A protein surface that mixes charged side chains with exposed hydrophobic ones poses a chemical problem: a binder must cover the greasy parts while compensating the polar groups for the water they lose. The site considered here, a largely helical face of lysozyme from the clam Meretrix lusoria, is such a surface, and the binder is an antibody Fv. None of these antibodies has been made or assayed; their structures and binding effects are all predictions.

The target sequence is: FAGGIVSQRCLSCICKMESGCRNVGCKMDMGSLSCGYFQIKEAYWIDCGRPGSSWKSCAASSYCASLCVQNYMKRYAKWAGCPLRCEGFAREHNGGPRGCKKGSTIGYWNRLQKISGCHGVQ

The starting Fv is: VH: EVQLVQSGAEVKKPGSSVKVSCKASGGDLFYYEISWVRQAPGQGLEWMGAILSVLGVPNYAQKFQGRVTITADESTSTAYMELSSLRSEDTAVYYCARSFSRSYGLQYWGQGTLVTVSS VL: NFMLTQPHSVSESPGKTVTISCTRSSGKIEDFSVQWYQQRPGSAPTTVIYESSTTPSGVPDRFSGSIDSSSNSASLTISGLKTEDEADYYCQSYGPNGTGIIFGGGTKLTVL

Co-folded model of the target and the binder:
């Protein structure tokens, strides 16, 4: 995975939560497609600075998709005043730019922590 | 309250360049996308490009590719747009605008900068 | 060549309702958020609708936005028209694959 403010363990846990950490292709989610290792929507890819050559090709690459996650958290987690640890980052990934402040993302964080090796991940 | 304050009006000759500044007060530009949009007299709005300062990533409209350079300086909370090889049809008001995310569009606009290109 | 097509002008009497259309030439209107801006002469644009249908704080409730998948268009509706609503209105959306921002050609609203 790409380096940055999100730890490698945290990226692994988000990856497993979203796809079992596999390139699962695109799936319909809440009226739009979510693609690849981190189940990235086109809007998320644009908001993370459009790494790679296209949304779908980036989402299909564990390096490019993780770079997009790193960029997204550099942009929005710091701005929102999230905890700069996996709880903040995972909730941002699930809930958007203010996800770490939304009650609706607590369930996602709790489910992520039930994945083997992900309890209390920083 | 964030305000975007642009540099003053300019008169330029054909073939020269212009650089317009856009300074945030009461907020910052670092986490936001700054777009540049121009409007020729009596015409509509035309997107020129943008920069996402925290990532250092510009995005240019195809029409302006090769003539426009958009930059940002984090230390001064200022974005810049430079347009080269000016022509009379580049006479317009140039706006900067700040965007939080794709969903909100261009929320805050600068006052505009008139650039007149004449011989 | 992605375009947003608006009527050049519309007019209506005070107290009536006007609808300004914005038709997308390629791609689905519902796949890209639509913003609407009001611009009075000599002023910068201001947002009256974002996320296709959300009205910002400070904008009167008589402004509403909608999309229609069958015509591939967005609409700005202004009810209870006031003379202060006389302005140019622009729709704005996005090109595919992050190619950037696109604006409609603008609509001049006259309140007679």
């Amino acid at each position: 995975f790409a380096g940055g403010i999100v730890s490698q363990r945290c990226l692994s846990c988000i990856c497993k939560m979203e796809s079992g950490c596999r390139n699962v292709g695109c799936k319909m989610d809440m009226g739009s497609l979510s693609c690849g290792y981190f189940q990235i929507k086109e809007a998320y890819w644009i908001d993370c600075g459009r790494p790679g050559s296209s949304w779908k090709s980036c989402a299909a690459s564990s390096y490019c998709a993780s770079l997009c996650v790193q960029n997204y958290m550099k942009r929005y987690a710091k701005w929102a005043g999230c905890p700069l640890r996996c709880e903040g980052f995972a909730r941002e990934h699930n809930g958007g730019p203010r996800g770490c402040k939304k009650g609706s993302t607590i369930g996602y964080w709790n489910r992520l922590q039930k994945i083997s090796g992900c309890h209390g991940v920083q | 309250e964030v305000q975007l304050v642009q540099s003053g009006a300019e008169v330029k000759k054909p073939g020269s360049s212009v650089k317009v500044s856009c300074k945030a007060s009461g907020g910052d530009l670092f986490y936001y996308e700054i777009s540049w949009v121009r409007q020729a007299p009596g015409q509509g709005l035309e997107w020129m490009g943008a920069i996402l300062s925290v990532l250092g990533v510009p995005n240019y409209a195809q029409k302006f590719q090769g003539r426009v350079t958009i930059t940002a300086d984090e230390s001064t909370s200022t974005a810049y747009m430079e347009l080269s090889s000016l022509r009379s049809e580049d006479t317009a008001v140039y706006y900067c605008a700040r965007s939080f995310s794709r969903s909100y569009g261009l929320q805050y606009w600068g006052q505009g900068t008139l650039v007149t290109v004449s011989s | 060549n992605f375009m947003l097509t608006q009527p050049h002008s519309v007019s209506e009497s005070p107290g009536k309702t006007v609808t300004i259309s914005c038709t997308r030439s390629s791609g689905k209107i519902e796949d890209f958020s639509v913003q609407w801006y009001q611009q009075r002469p000599g002023s910068a644009p201001t947002t009256v609708i974002y996320e296709s249908s959300t009205t910002p704080s400070g904008v009167p409730d008589r402004f509403s936005g909608s999309i229609d998948s069958s015509s591939n268009s967005a609409s700005l509706t202004i009810s209870g028209l006031k003379t202060e609503d006389e302005a140019d209105y622009y729709c704005q959306s996005y090109g595919p694959n992050g190619t950037g921002i696109i604006f409609g050609g603008g609509t001049k609203l006259t309140v007679l």

Residues are numbered sequentially along each chain, not by an antibody scheme. At the start, the heavy-chain loops CDR-H1 and CDR-H2 lie along the target helix that runs through Asn71 to Trp79. CDR-H3 reaches from that helix to a second one bearing Ala43, Ile46 and Asp47, while the CDR-L3 backbone hydrogen-bonds to target Glu42 and Arg50. Each design is built on, and compared with, the best so far, called the incumbent.

The first design is heavy-chain Tyr31Lys/Leu52Gln. Tyr31, in CDR-H1, rests against target Arg75, Lys78 and Trp79, and its backbone hydrogen-bonds to Arg75. Leu52, in CDR-H2, also leans on Arg75. In this model, the pair appears to leave the antibody far worse at binding, and no reliable complex emerges. Lysine's charge may be unwelcome on this basic helix, but the two replacements cannot be separated.

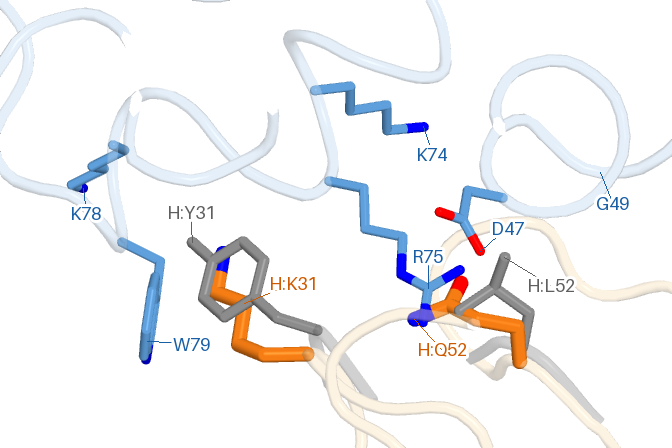
Heavy-chain Tyr31Lys/Leu52Gln near target Arg75, Lys78 and Trp79, with old side chains gray, new ones orange and target residues blue. The close-ups each come from a single predicted structure, whose polar contacts are dashed; the text follows the consensus of the predictions, so the two can differ.

Heavy-chain Phe100Asp alters a CDR-H3 residue that lies against target Tyr76, Trp79 and Pro97 and bonds through its backbone to Arg75 and Tyr76. Our model estimates that it greatly diminishes binding. The antibody cannot be placed with confidence, plausibly because a carboxylate is costly to bury among these rings.

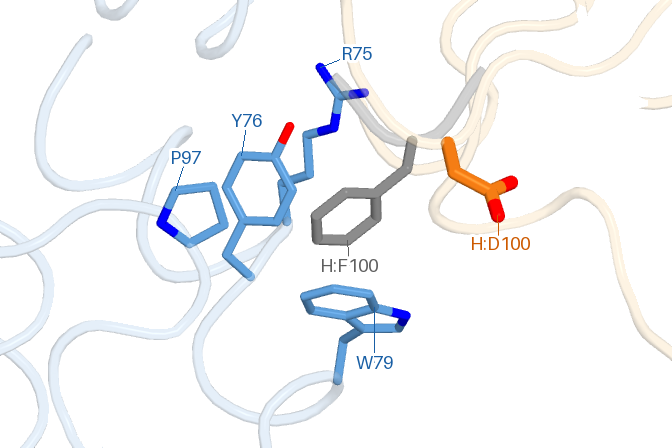
Heavy-chain Phe100Asp beside target Tyr76, Trp79 and Pro97.

Heavy-chain Phe100Asn/Arg102Trp changes the same phenylalanine along with Arg102, which touches target Ala43 and Ile46 and makes a backbone hydrogen bond to Asp47. With this pair, predicted affinity stays about where it was, and the incumbent remains. Asn100 keeps the backbone bonds but packs only against Trp79, while Trp102 reproduces the arginine's contacts. Heavy-chain Ser101 gains a bond to Asp47 as light-chain Gly98 loses its bond to Arg50, so gains and losses may cancel.

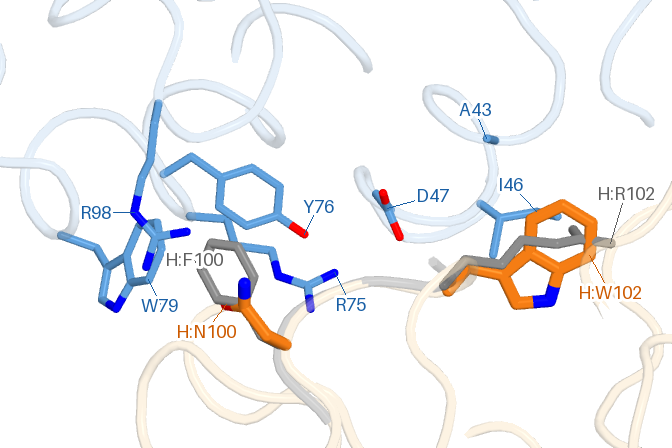
Heavy-chain Phe100Asn/Arg102Trp with target Ala43, Ile46, Asp47 and Trp79.

Heavy-chain Tyr31His/Leu52Phe returns to the tyrosine and leucine that rest on target Arg75. The antibody is now predicted to bind far less readily. His31 hydrogen-bonds to Arg75 and touches Trp79 but no longer packs against Arg75 or Lys78. Phe52 reaches additionally to target Ile46, Asp47 and Gly49, and heavy-chain Tyr32 loses its bond to Trp79. The larger ring at 52 may win its contacts by unsettling others.

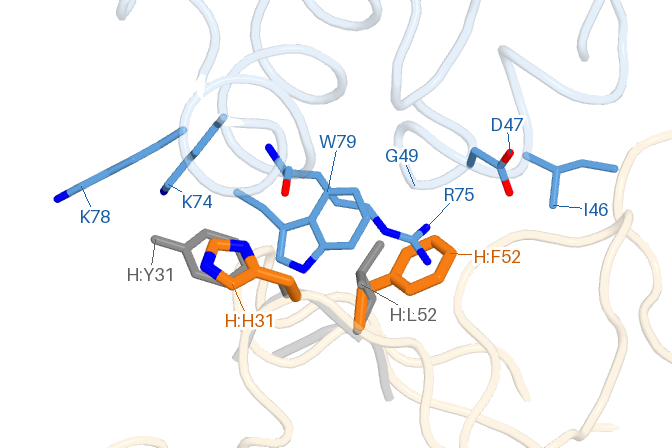
Heavy-chain Tyr31His/Leu52Phe among target Ile46, Asp47, Arg75 and Trp79.

Heavy-chain Tyr31Trp/Phe100Ala enlarges one ring that touches target Trp79 and removes another. In this model, the combination appears to make a much poorer binder, with no dependable bound arrangement. Crowding at 31, a cavity at 100, or both could be responsible.

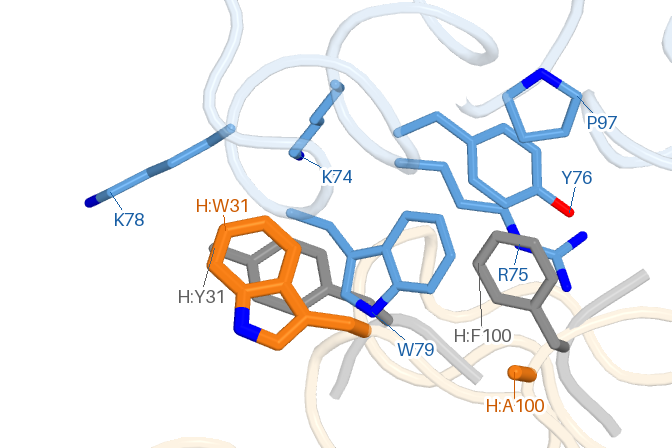
Heavy-chain Tyr31Trp/Phe100Ala around target Arg75, Tyr76 and Trp79.

Heavy-chain Phe100Ser puts a small hydroxyl group in place of the ring that meets target Tyr76, Trp79 and Pro97. Our model estimates that this diminishes binding. Serine retains only the backbone bond to Arg75, and heavy-chain Tyr31 loses its hold on that arginine. Packing at 100 probably helps to seat the neighbouring loop as well.

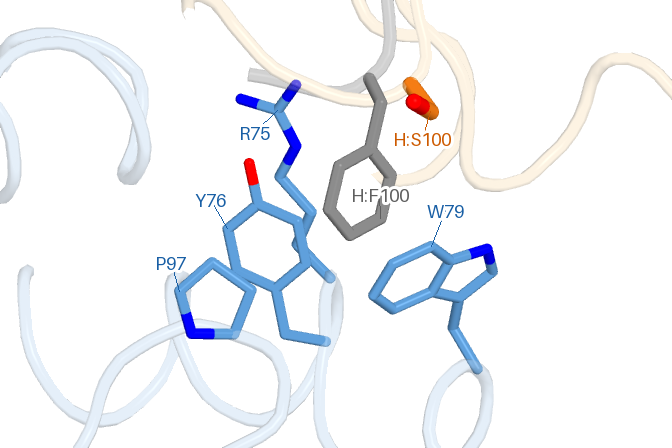
Heavy-chain Phe100Ser facing target Arg75, Tyr76, Trp79 and Pro97.

Heavy-chain Val54Ile adds a carbon to a CDR-H2 side chain lying on target Lys74 and Arg75. With it, computed affinity is essentially unchanged, and the replacement is not kept. Isoleucine touches the same residues, while heavy-chain Tyr31 loses some packing, so the extra bulk seems to buy nothing.

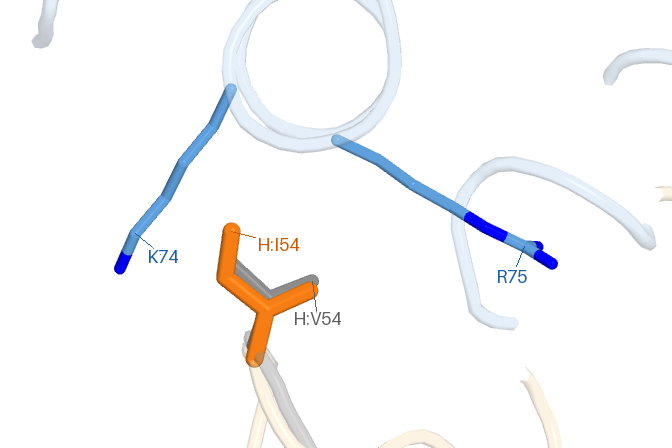
Heavy-chain Val54Ile next to target Lys74 and Arg75.

Heavy-chain Tyr31Asp substitutes an acid for the ring that spans target Arg75, Lys78 and Trp79. The antibody is now expected to bind much less readily, and its position on the target becomes uncertain. A complementary charge apparently cannot stand in for a broad ring covering the indole and the hydrocarbon stems of the basic residues.

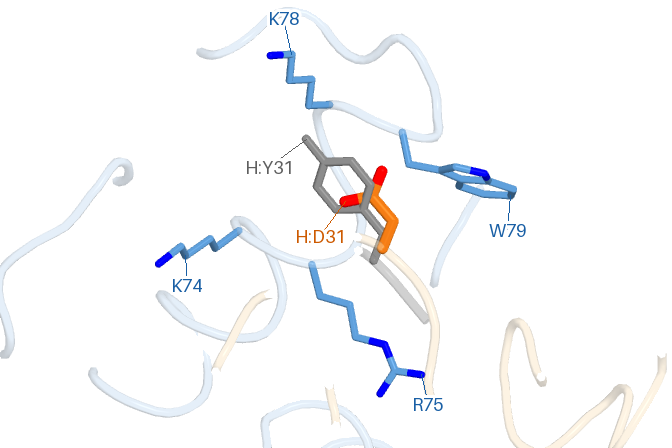
Heavy-chain Tyr31Asp near target Arg75, Lys78 and Trp79.

Heavy-chain Tyr32Val changes the adjacent tyrosine, which hydrogen-bonds to target Trp79. In this model, it appears to leave the antibody far worse at binding. There is no trustworthy complex to inspect, but valine lacks both the reach and the hydroxyl for that bond, a likely explanation.

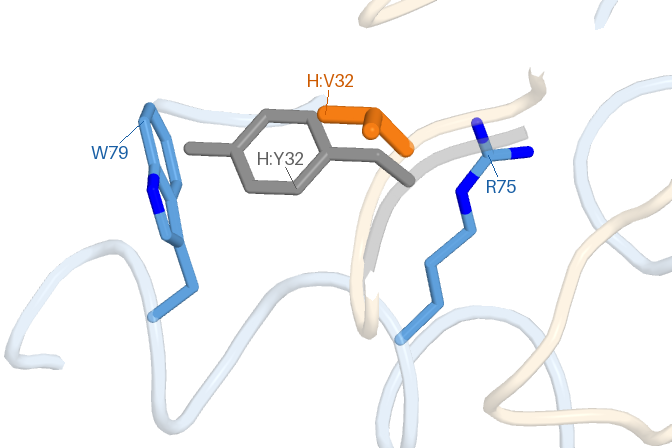
Heavy-chain Tyr32Val with target Arg75 and Trp79.

Heavy-chain Phe100Asp/Ser103Gly replaces the ring beside target Tyr76 and Trp79, together with a serine that has no consistent target contact. Our model estimates that binding is sharply diminished, and it finds no convincing placement. Any flexibility that glycine adds seems insufficient to accommodate the aspartate.

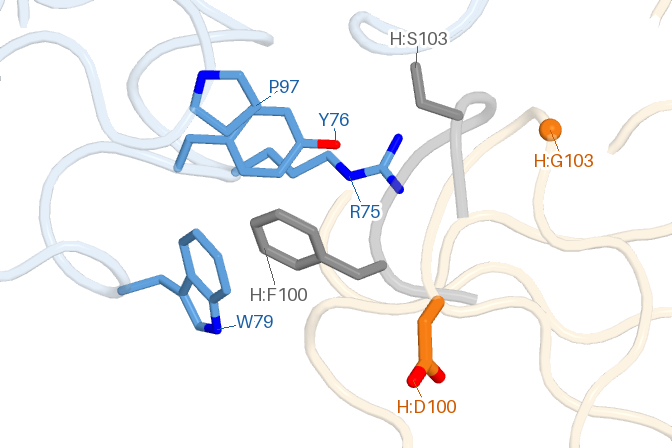
Heavy-chain Phe100Asp/Ser103Gly near target Tyr76, Trp79 and Pro97.

Light-chain Lys28Ser removes a CDR-L1 charge that makes no lasting contact with the target. With this replacement, predicted affinity holds roughly level, so the starting Fv is still the incumbent. Serine does not engage the target either. Elsewhere, a new salt bridge from heavy-chain Arg102 to target Glu42 may offset the lost bond from light-chain Gly98 to Arg50.

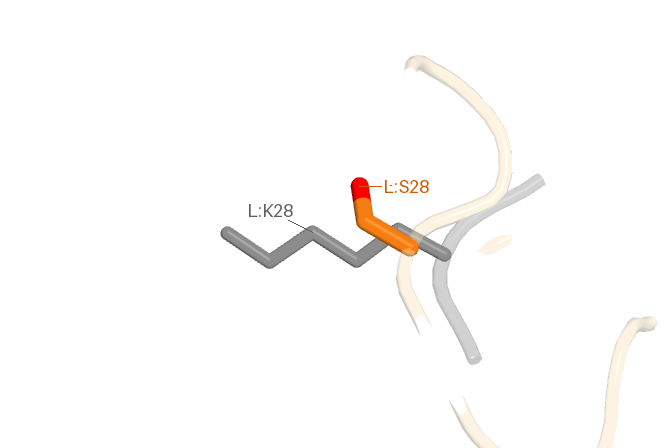
Light-chain Lys28Ser, with no target residue near enough to draw.

Light-chain Phe32His changes a CDR-L1 ring that only grazes target Glu42. The antibody is now predicted to bind more readily, and this design becomes the incumbent. His32 hydrogen-bonds to Glu42, as does the backbone of light-chain Gly98. Histidine probably helps by keeping a flat ring while offering the carboxylate a donor that phenylalanine lacks.

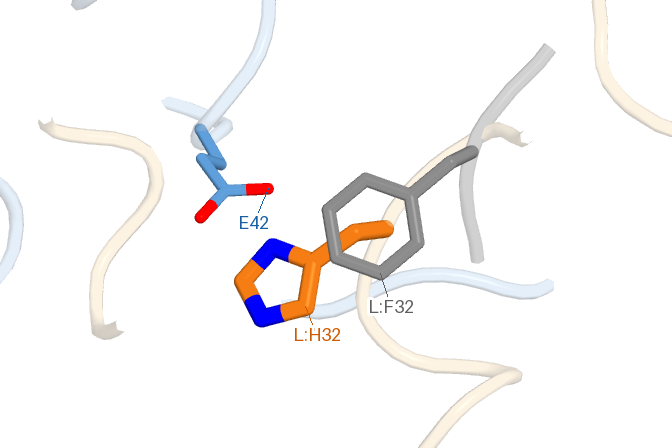
Light-chain Phe32His beside target Glu42.

Heavy-chain Leu52Phe, this time alone, enlarges the leucine that leans on target Arg75. In this model, it appears to leave the antibody much worse at binding, without a well-defined complex. The space between the target helices may suit leucine but not a rigid ring, which could also account for the result with Tyr31His/Leu52Phe.

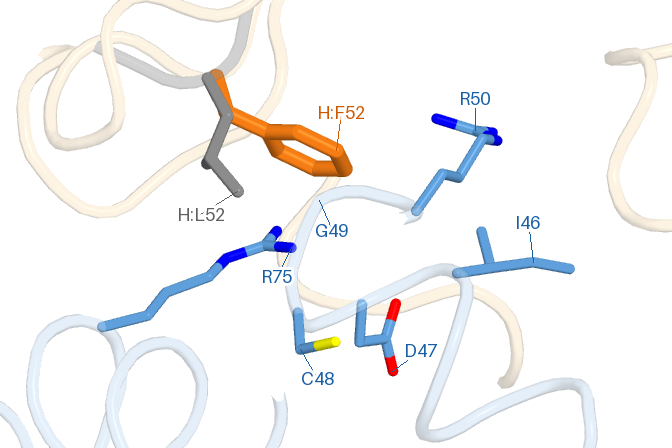
Heavy-chain Leu52Phe among target Ile46, Asp47, Gly49 and Arg75.

Heavy-chain Phe100Val/Ser103Glu shrinks the side chain on target Tyr76, Trp79 and Pro97 and puts an acid in place of the unengaged serine. Our model estimates that binding hardly changes, and the pair is set aside. Val100 preserves the backbone bonds and touches Trp79, as heavy-chain Tyr32 now does through packing, and Glu103 reaches target Ala43. These gains may be balanced by the loss of a salt bridge from heavy-chain Glu33 to Arg50 and of the bond from light-chain Gly98 to Glu42.

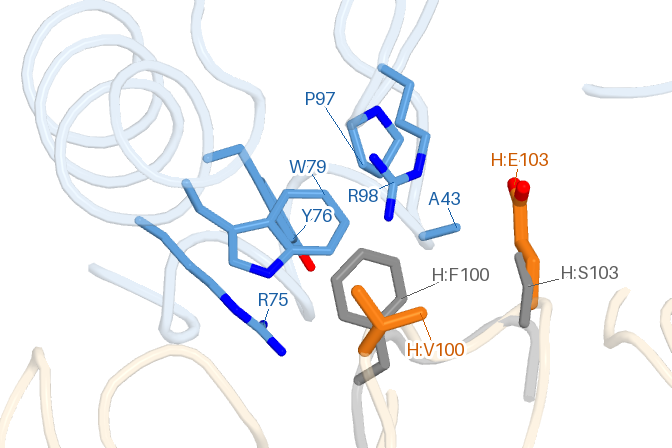
Heavy-chain Phe100Val/Ser103Glu with target Ala43, Tyr76 and Trp79.

Light-chain Tyr94Lys alters a CDR-L3 residue with no persistent target contact. The antibody is now expected to bind far less readily. Lys94 touches target Ile46, and heavy-chain Asn59 bonds to Arg50, but that target arginine loses its salt bridge to heavy-chain Glu33 and lies near the like charge of heavy-chain Arg102. The tyrosine may therefore support the interface from behind.

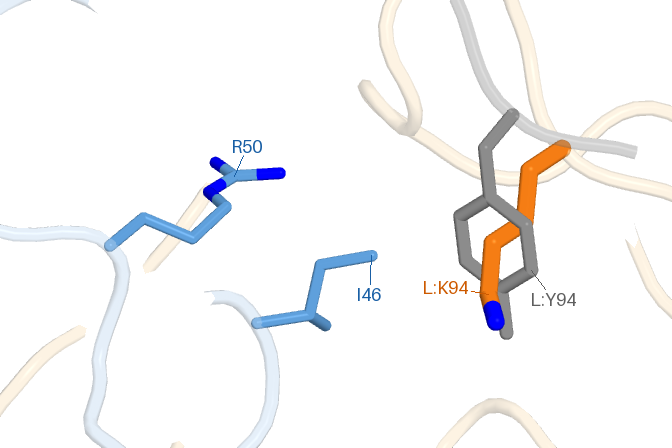
Light-chain Tyr94Lys near target Ile46 and Arg50.

Heavy-chain Phe100Val/Arg102Tyr changes both the ring by target Tyr76 and Trp79 and the arginine lying over Ala43 and Ile46. With this pair, predicted affinity rises, and both replacements join light-chain His32 in the incumbent. The backbone bonds survive, Val100 and heavy-chain Tyr32 pack against Trp79, and Tyr102 covers Ala43 and Ile46. A neutral ring plausibly suits that hydrophobic patch better than arginine, although neither replacement is examined alone.

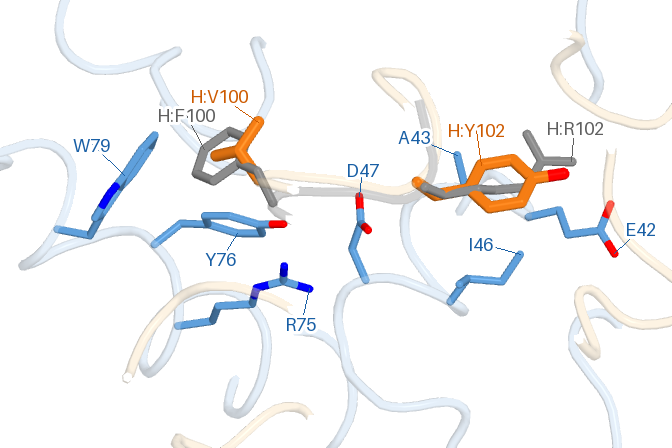
Heavy-chain Phe100Val/Arg102Tyr with target Ala43, Ile46, Asp47 and Trp79.

Heavy-chain Ser101Tyr enlarges a residue that lightly brushes target Asp47, Arg75, Tyr76 and Pro97. In this model, it appears to leave the antibody worse at binding. Tyr101 packs against Trp79 and Pro97, and heavy-chain Tyr102 gains a bond to Glu42. However, heavy-chain Tyr32 stops packing on Trp79 and light-chain Gly98 releases Glu42, suggesting that the new ring displaces more useful contacts.

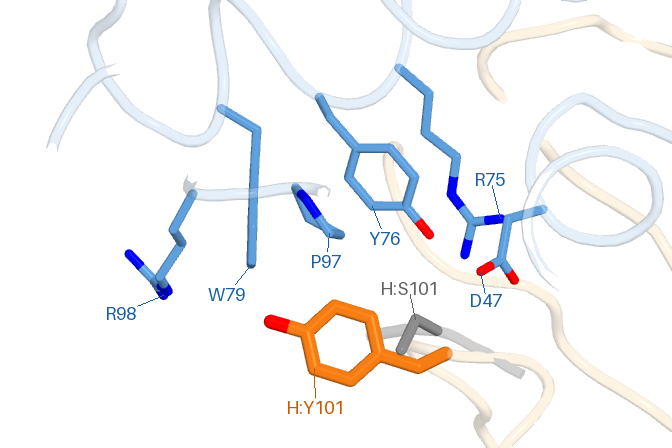
Heavy-chain Ser101Tyr among target Asp47, Tyr76, Trp79 and Pro97.

Heavy-chain Leu55His puts a polar ring where leucine nestles against target Cys48 and Asn71. Our model estimates that this greatly diminishes binding. Histidine merely skims Asp47, Gly49 and Arg75, and the antibody shifts, breaking the bond from heavy-chain Tyr32 to Trp79 and bringing heavy-chain Arg98 near the target's own Arg98. Leucine's hydrophobic fit probably helps to fix the antibody's orientation.

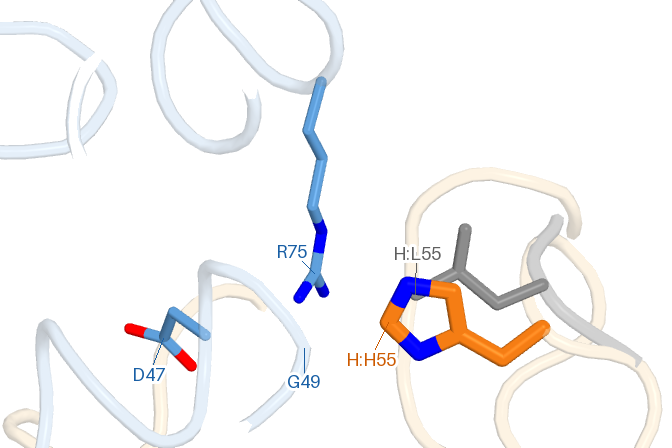
Heavy-chain Leu55His near target Asp47, Gly49 and Arg75, with the old binder overlaid on the new pose.

Heavy-chain Phe30Tyr adds a hydroxyl to a CDR-H1 ring that has no regular contact with the target. The antibody is now predicted to bind slightly more readily, and the replacement is kept. Tyr30 only just reaches target Lys74, so the contacts do not clearly explain this small gain.

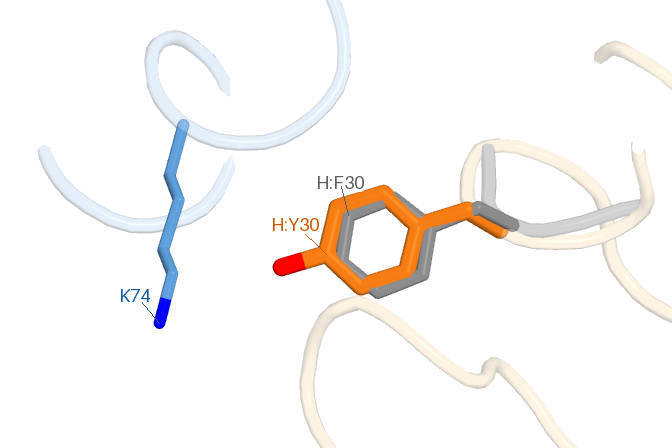
Heavy-chain Phe30Tyr beside target Lys74.

The best design overall carries heavy-chain Phe30Tyr/Phe100Val/Arg102Tyr and light-chain Phe32His, and it is predicted to bind far better than the starting Fv.

Its sequence is: VH: EVQLVQSGAEVKKPGSSVKVSCKASGGDLYYYEISWVRQAPGQGLEWMGAILSVLGVPNYAQKFQGRVTITADESTSTAYMELSSLRSEDTAVYYCARSVSYSYGLQYWGQGTLVTVSS VL: NFMLTQPHSVSESPGKTVTISCTRSSGKIEDHSVQWYQQRPGSAPTTVIYESSTTPSGVPDRFSGSIDSSSNSASLTISGLKTEDEADYYCQSYGPNGTGIIFGGGTKLTVL

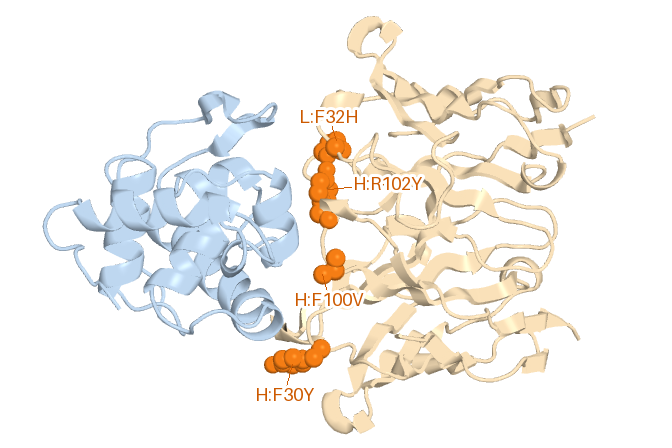
The whole final complex, with the target pale blue, the binder pale orange and side chains that differ from the start as orange spheres.

Against this target, the predictions favor a binder that closes around Arg75 and Trp79. Heavy-chain Tyr31 and Tyr32 supply aromatic surface and hydrogen bonds, while aliphatic side chains line the same helix: leucine at heavy-chain 52 and 55, and valine or isoleucine at 54. In CDR-H3, the preferred combination is valine at 100 against Trp79 and tyrosine at 102 over Ala43 and Ile46, with their backbone bonds to Arg75, Tyr76 and Asp47 intact and a small residue between them. At the polar edge, the predictions favor a hydrogen-bonding partner for target Glu42 at light-chain 32, and retention of heavy-chain Glu33 opposite Arg50.

They disfavor aspartate at heavy-chain 31 or 100, serine at 100, valine at heavy-chain 32, and the rings examined at heavy-chain 52, 55 and 101. They also argue against lysine in place of light-chain Tyr94, even though that tyrosine sits back from the target. In these models, a new contact tends to help only when the main existing ones survive.